User: The target is a carrier domain-containing protein from Pseudomonadota: MSTQGLEVIYTAIDELNAQSDDAPIAKDPDTRLFGADGGIDSLALVNLVVALEQNIEDTLGKTVVLVHEDVMAMENNPFNTVATLAEYLNGVLAEA

The starting design is a 91-residue minibinder: SIAALEAELSALKSQKMFLFAILVFLIVTLAELKRLLRRARKAGDDDSVKEIQKAIKDVEDIKKAHDKVSKKENKKLDKEIAKVEEEIANN

Computed backbone of the complex, before any changes:
């Protein structure tokens, strides 16, 4: 199992937590980000996703769009938890 | 009748899905605007930066209003759904 996606997420979380006075996002695979069971503040989620896209572009030279209306509207979407997002990113990052 | 109760349940769940779809739309819109802002800043396009910053503020205000309404409506819908589900289980 690749940990590359998880590492990218934790780096972005650290960056956001350092820049914000709000409650920090927990660096835990089970942290809920979005969905019917609850999640982080949705504005914080937007900032997290934009930071991920920016960091992937800066590091790998790839322009990616992680947030899609079709994907996020699904009950079992990749943004439910840190773990599901990490697996989604593992797939995106493996695409060379 | 069971059929009538199931139709009412479906309508209530559809109302919750509608509120969620609006939230998803607002999140996607904000992410797109923030991507555009990043591009405009890199290009040195100050007029676009100002326009996009205003659009972001407007959408954030809409989202805050939606969050408030959605919290209240979801509480109401959850109670109604639980009542209808109990009625179905008792028949």
């Amino acid at each position: 199992m690749s940990t590359q996606g998880l590492e990218v997420i934790y780096t972005a979380i650290d960056e956001l937590n350092a820049q914000s006075d709000d409650a920090p996002i927990a660096k835990d695979p089970d942290t809920r980000l979005f969905g019917a069971d609850g999640g982080i503040d949705s504005l914080a989620l937007v900032n997290l996703v934009v930071a991920l896209e920016q960091n992937i572009e800066d590091t790998l030279g790839k322009t990616v769009v992680l947030v899609h209306e079709d994907v996020m509207a699904m009950e079992n979407n990749p943004f439910n938890t840190v773990a599901t997002l990490a697996e989604y990113l593992n797939g995106v990052l493996a695409e060379a | 009748s069971i059929a009538a109760l199931e139709a009412e349940l479906s309508a209530l769940k559809s109302q919750k899905m509608f509120l969620f779809a609006i939230l998803v739309f607002l999140i996607v819109t904000l992410a797109e605007l923030k991507r555009l802002l990043r591009r405009a800043r890199k290009a040195g396009d100050d007029d676009s930066v100002k326009e996009i910053q205003k659009a972001i503020k407007d959408v954030e205000d809409i989202k805050k209003a939606h969050d408030k309404v959605s919290k209240k409506e979801n509480k109401k819908l959850d109670k109604e759904i639980a009542k209808v589900e109990e009625e179905i289980a008792n028949n």

Where do they meet?

Advisor: The binder's first helix lies across a hydrophobic target patch including F34, V46, V50, V67 and M72, bordered by acidic E53, E57 and E69. Its second helix reaches target S42 and L43. All structures and outcomes here come from computation, not experiment. Each mutant is compared with the best design so far, the reference, and its replacements carry forward only if it becomes the new reference.

User: What happens with I to L at position 27 and R to Y at 38?

Advisor: Predicted binding is about the same. On the first helix, L27 keeps target S42 and V46 but loses F34 and M72. Y38 trades a salt bridge with target E57 for a hydrogen bond to D58.

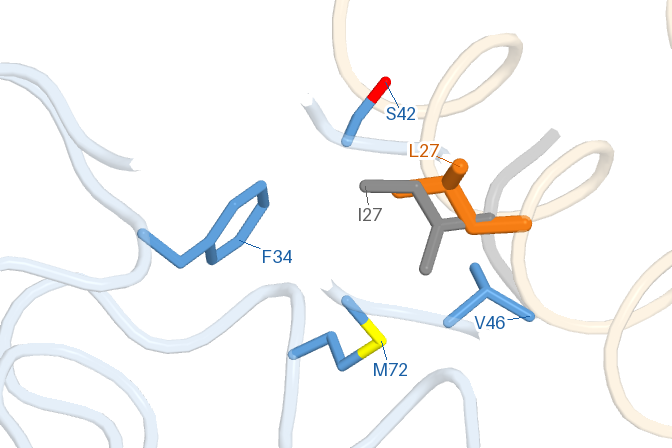
I to L at 27 near target F34, S42, V46 and M72, with the old side chain gray, the new orange and target residues blue. Throughout, dashed lines are the polar contacts of just the one model drawn; the text goes by what most predictions agree on, which may be fewer bonds.

User: And I to L at 27 with A to Y at 31?

Advisor: The predicted effect is neutral. Where alanine hardly reaches the target, Y31 rests against V49, V65 and V67 and hydrogen-bonds to E53 and the L66 backbone. Packing lost at binder positions 27, 28 and 35 may offset this.

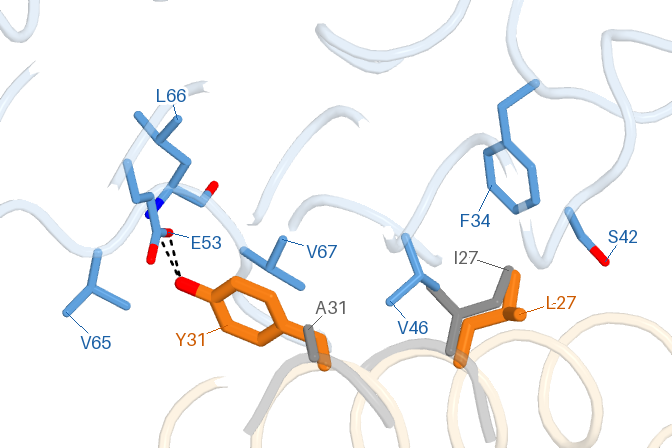
A to Y at 31 and I to L at 27, with target F34, E53 and L66.

User: What about F to M at 20, L to Y at 30 and A to Y at 31?

Advisor: This mutant is a better predicted binder and becomes the reference. Y31 lies among target valines, hydrogen-bonding to E53 and the L66 backbone. Y30 touches target L43 as well as V46, M20 keeps target F34, and binder K63 gains a salt bridge with target D41. No single replacement can take the credit.

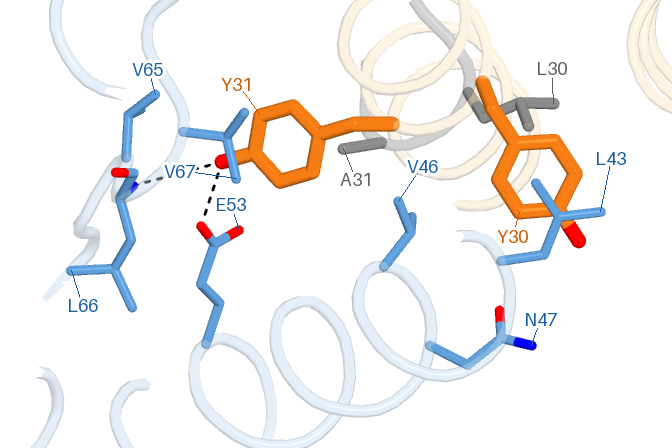
A to Y at 31 and L to Y at 30, with target L43, V46 and E53.

User: F to L at 25, Y to F at 31 and E to D at 60?

Advisor: It is far less likely to bind, by the model, which finds no reliable placement for it. Phenylalanine lacks the hydroxyl behind Y31's hydrogen bonds, a plausible cause, though the other replacements may contribute.

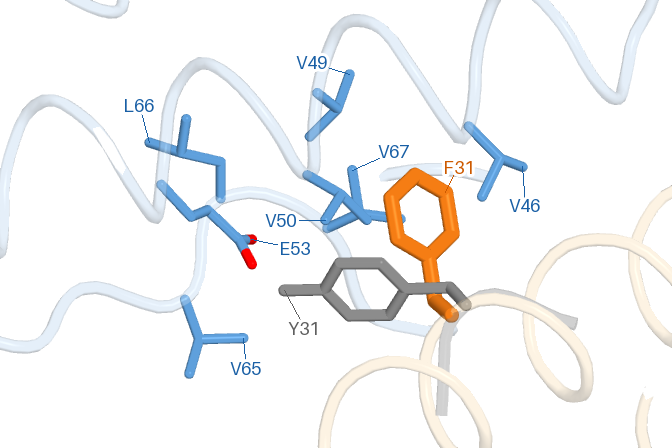
Y to F at 31, with target E53, V65 and L66.

User: Y to N at 30 alone?

Advisor: It performs similarly in silico. Asparagine only grazes target L43 and V46, so the ring's packing there seems dispensable.

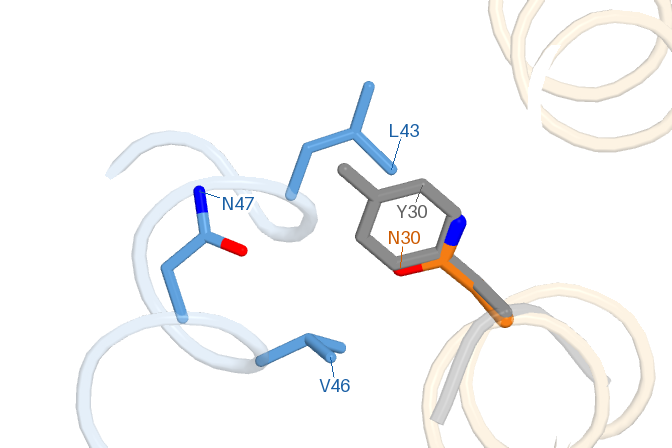
Y to N at 30, with target L43, V46 and N47.

User: K to M at 63, on the second helix?

Advisor: Expected binding hardly moves. Methionine gives up the salt bridge with target D41 and hydrogen bond to S42, but nestles against S42 and L43, perhaps compensating.

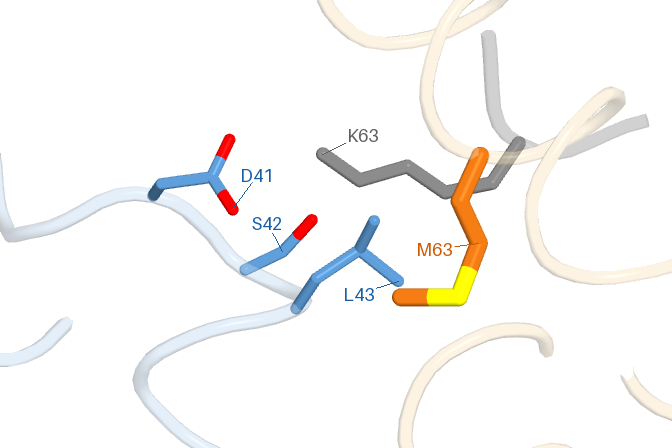
K to M at 63, with target D41, S42 and L43.

User: F to E at 25?

Advisor: The prediction is essentially unchanged. Neither side chain holds a lasting target contact.

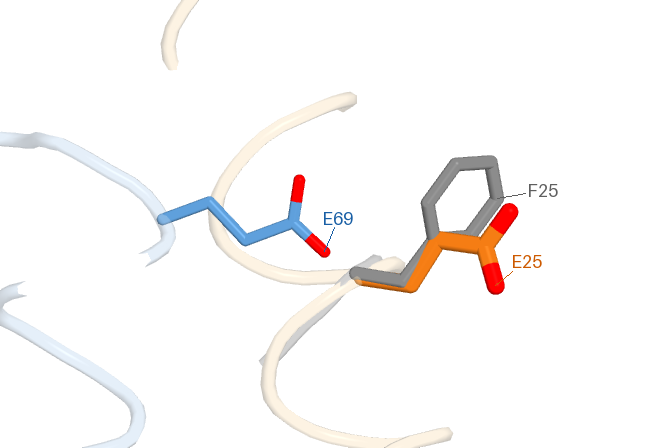
F to E at 25, with target E69.

User: How about M to L at 20, F to K at 25 and Y to A at 31?

Advisor: This is expected to be a much weaker binder. A31 retains only target V67, and L20 leaves target F34. Although K25 pairs with target E69, losing tyrosine's packing and hydrogen bonds probably outweighs that.

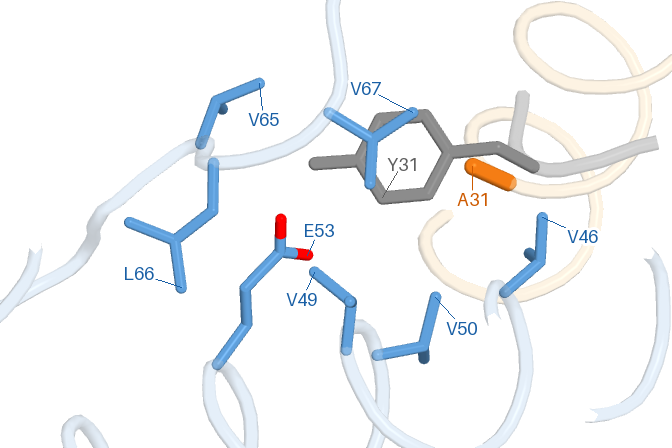
Y to A at 31, with target E53, L66 and V67.

User: F to K at 25 with R to Y at 38?

Advisor: The mutant outperforms in silico and becomes the reference. K25 forms a salt bridge with target E69 from a previously idle position. Y38 leans on target Q54, which arginine only brushes in the preceding reference. Either or both could help.

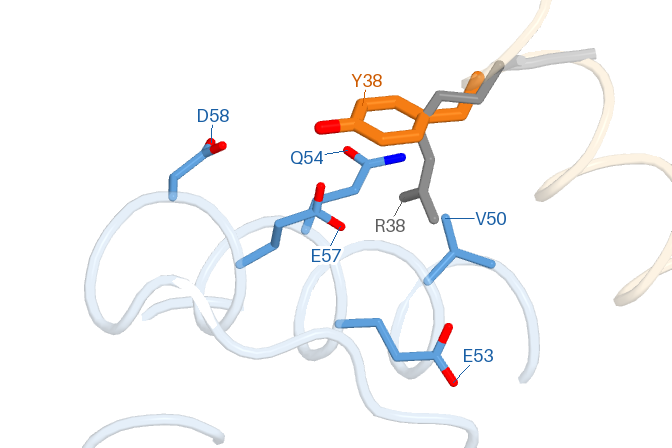
R to Y at 38, with target Q54, E57 and D58.

User: I to L at 27 by itself?

Advisor: The predicted effect is positive, making this the reference. Leucine keeps target F34, S42 and M72 and adds V46, while binder Y30 gains a hydrogen bond to target N47 and M20 loses target F34. Leucine's branching may fit better here, but the earlier neutral mutants containing it suggest that its neighbors matter.

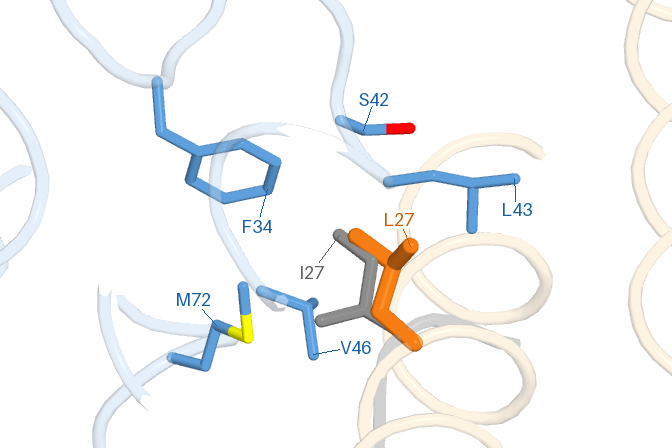
I to L at 27, with target F34, S42, V46 and M72.

User: K to L at both 25 and 63?

Advisor: That gives a far poorer predicted binder. The salt bridges with target E69 and D41 disappear, as does the hydrogen bond to S42. Earlier designs manage without one lysine or the other, so the combined loss, or leucine's fit, may be responsible.

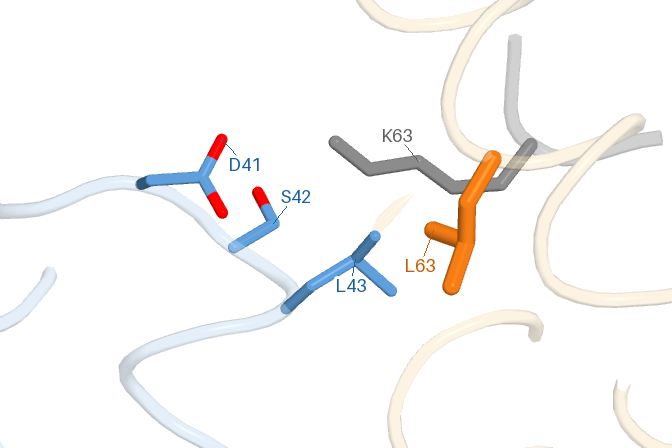
K to L at 63, with target D41, S42 and L43.

User: L to I at 27, Y to E at 38 and Q to E at 53?

Advisor: It underperforms in silico. I27 loses target V46. E38 loses tyrosine's packing against target Q54 and its hydrogen bond to D58, and may be repelled by that acidic edge. Binder position 53 stays out of contact.

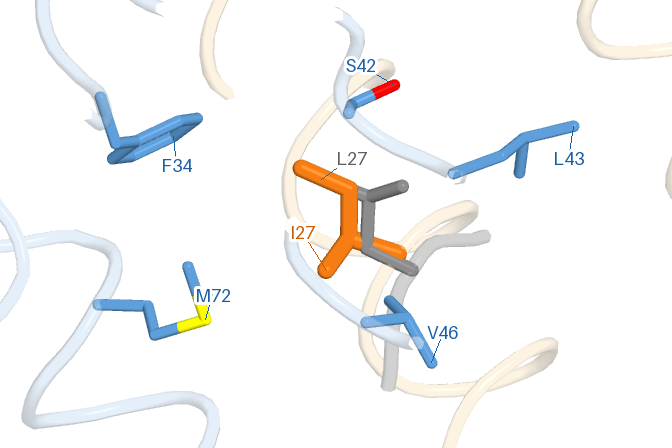
L to I at 27, with target F34, V46 and M72.

User: L to Y at 27, R to H at 39 and K to H at 42?

Advisor: The predicted effect is strongly negative. Y27 reaches target L45 and V67 but leaves S42, and neither histidine engages the target, removing R39's salt bridge with target E57. Extra bulk or lost charge could each explain it.

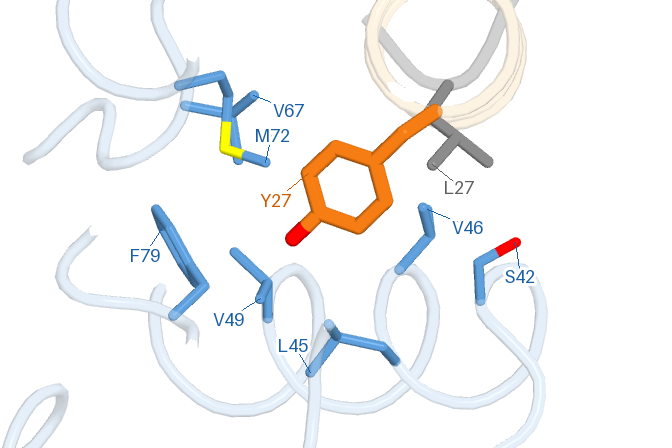
L to Y at 27, with target L45, V46, V67 and M72.

User: R to K at 41?

Advisor: Modelled binding stays level. This first-helix position keeps its charge and has no persistent target partner either way.

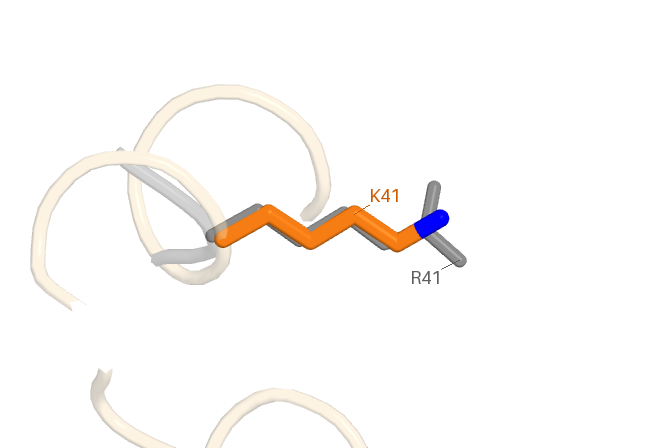
R to K at 41, with no target residue near enough to draw.

User: K to N at 57?

Advisor: It is about as likely to bind, by the model. Neither residue engages the target from this second-helix position.

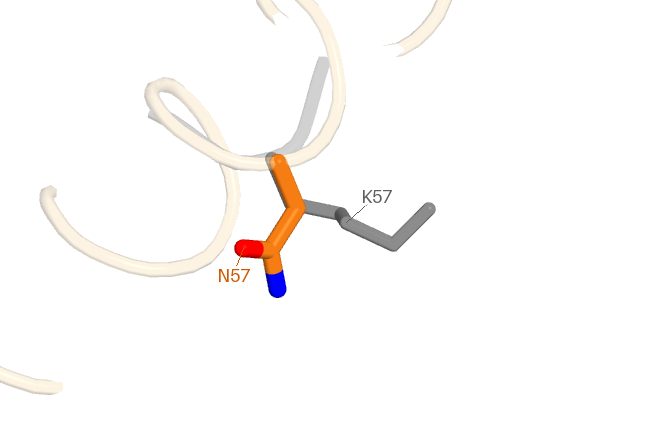
K to N at 57, with no target residue near enough to draw.

User: V to I at 24, R to H at 35 and K to G at 63?

Advisor: A weaker binder is expected. I24 adds target F34, but H35 swaps a salt bridge with target E53 for a hydrogen bond, and G63 loses target D41, S42 and L43. Glycine may also loosen the helix; these effects cannot be separated.

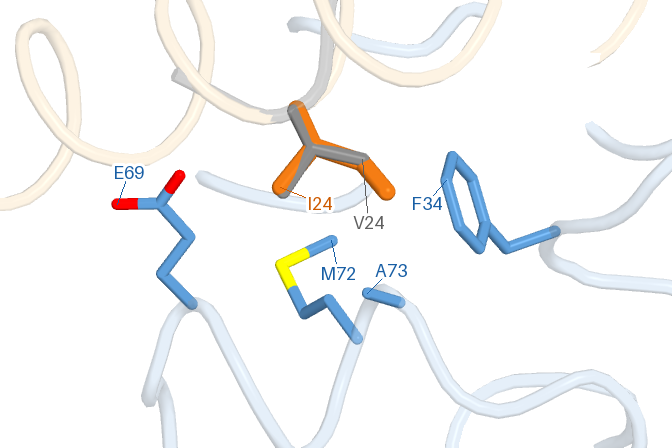
V to I at 24, with target F34, E69, M72 and A73.

User: M to Q at 17?

Advisor: There is little predicted difference, consistent with neither side chain settling against the target.

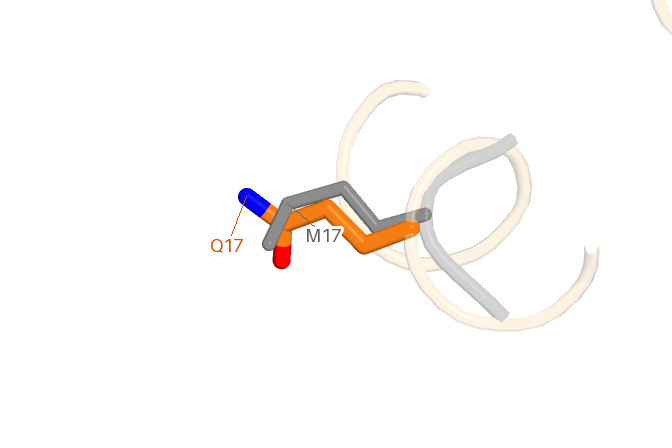
M to Q at 17, with no target residue near enough to draw.

User: K to Q at 34?

Advisor: It roughly matches the reference in silico. Glutamine stays against target V50 but drops the hydrogen bond to N47, which therefore seems nonessential.

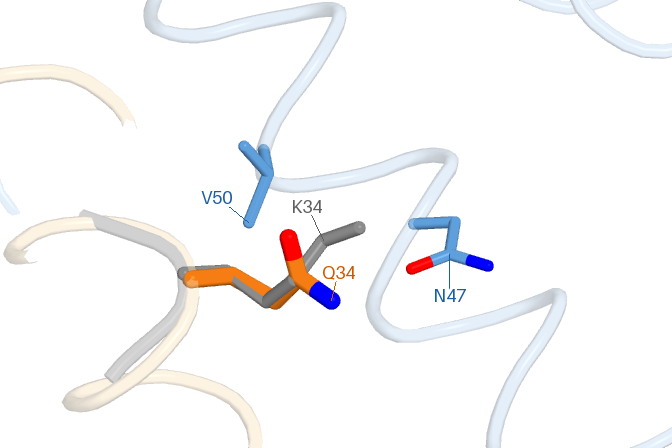
K to Q at 34, with target N47 and V50.

User: L to Y at 23 and R to G at 39?

Advisor: This is a poorer predicted binder. Y23 meets target F34 more fully, but G39 loses the salt bridge with target E57, and binder L27 slips off target M72. Lost charge, glycine's flexibility or the added ring could be responsible.

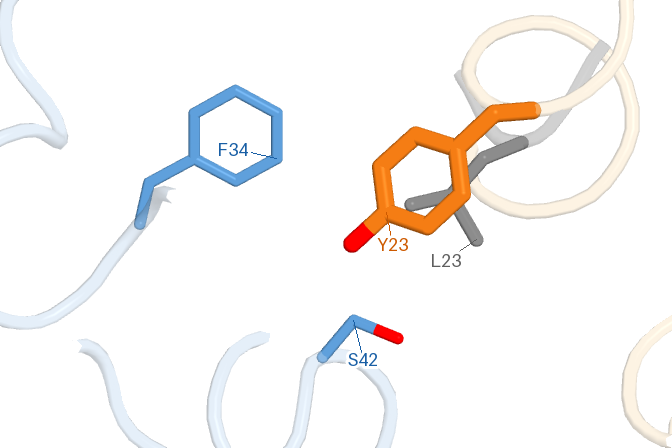
L to Y at 23, with target F34 and S42.

User: Which design is best overall?

Advisor: The one carrying F to M at 20, F to K at 25, I to L at 27, L to Y at 30, A to Y at 31 and R to Y at 38. It is a far better predicted binder than the start, with a confidently modelled interface.

Its sequence is: SIAALEAELSALKSQKMFLMAILVKLLVTYYELKRLLYRARKAGDDDSVKEIQKAIKDVEDIKKAHDKVSKKENKKLDKEIAKVEEEIANN

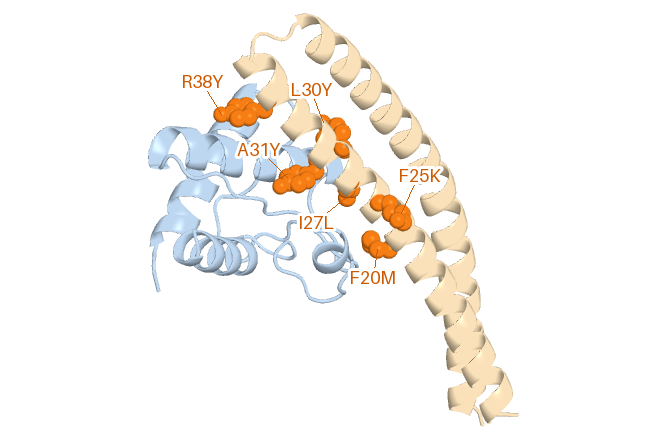
The final complex, with the target pale blue, the binder pale orange and changed side chains as orange spheres.

User: What does this target want from a binder?

Advisor: The predictions favor a helix with a snug hydrophobic center. Leucine at 27 covers target F34, V46 and M72, supported by valine at 24. Tyrosine at 31 packs among target valines while hydrogen-bonding to E53 and the L66 backbone.

Around that center, they favor positive side chains facing acidic ones: binder K25, R35, R39 and K63 pair with target E69, E53, E57 and D41, respectively. Tyrosine at 38 suits target Q54 and D58. Binder positions 30 and 34 tolerate polar amides, and 63 tolerates methionine.

They disfavor removing Y31's hydroxyl or ring, a bulky aromatic at 27, an acid at 38, glycine at contact positions and stripping several positive charges. Each warning comes from mutants with multiple replacements, so the individual causes remain inferences.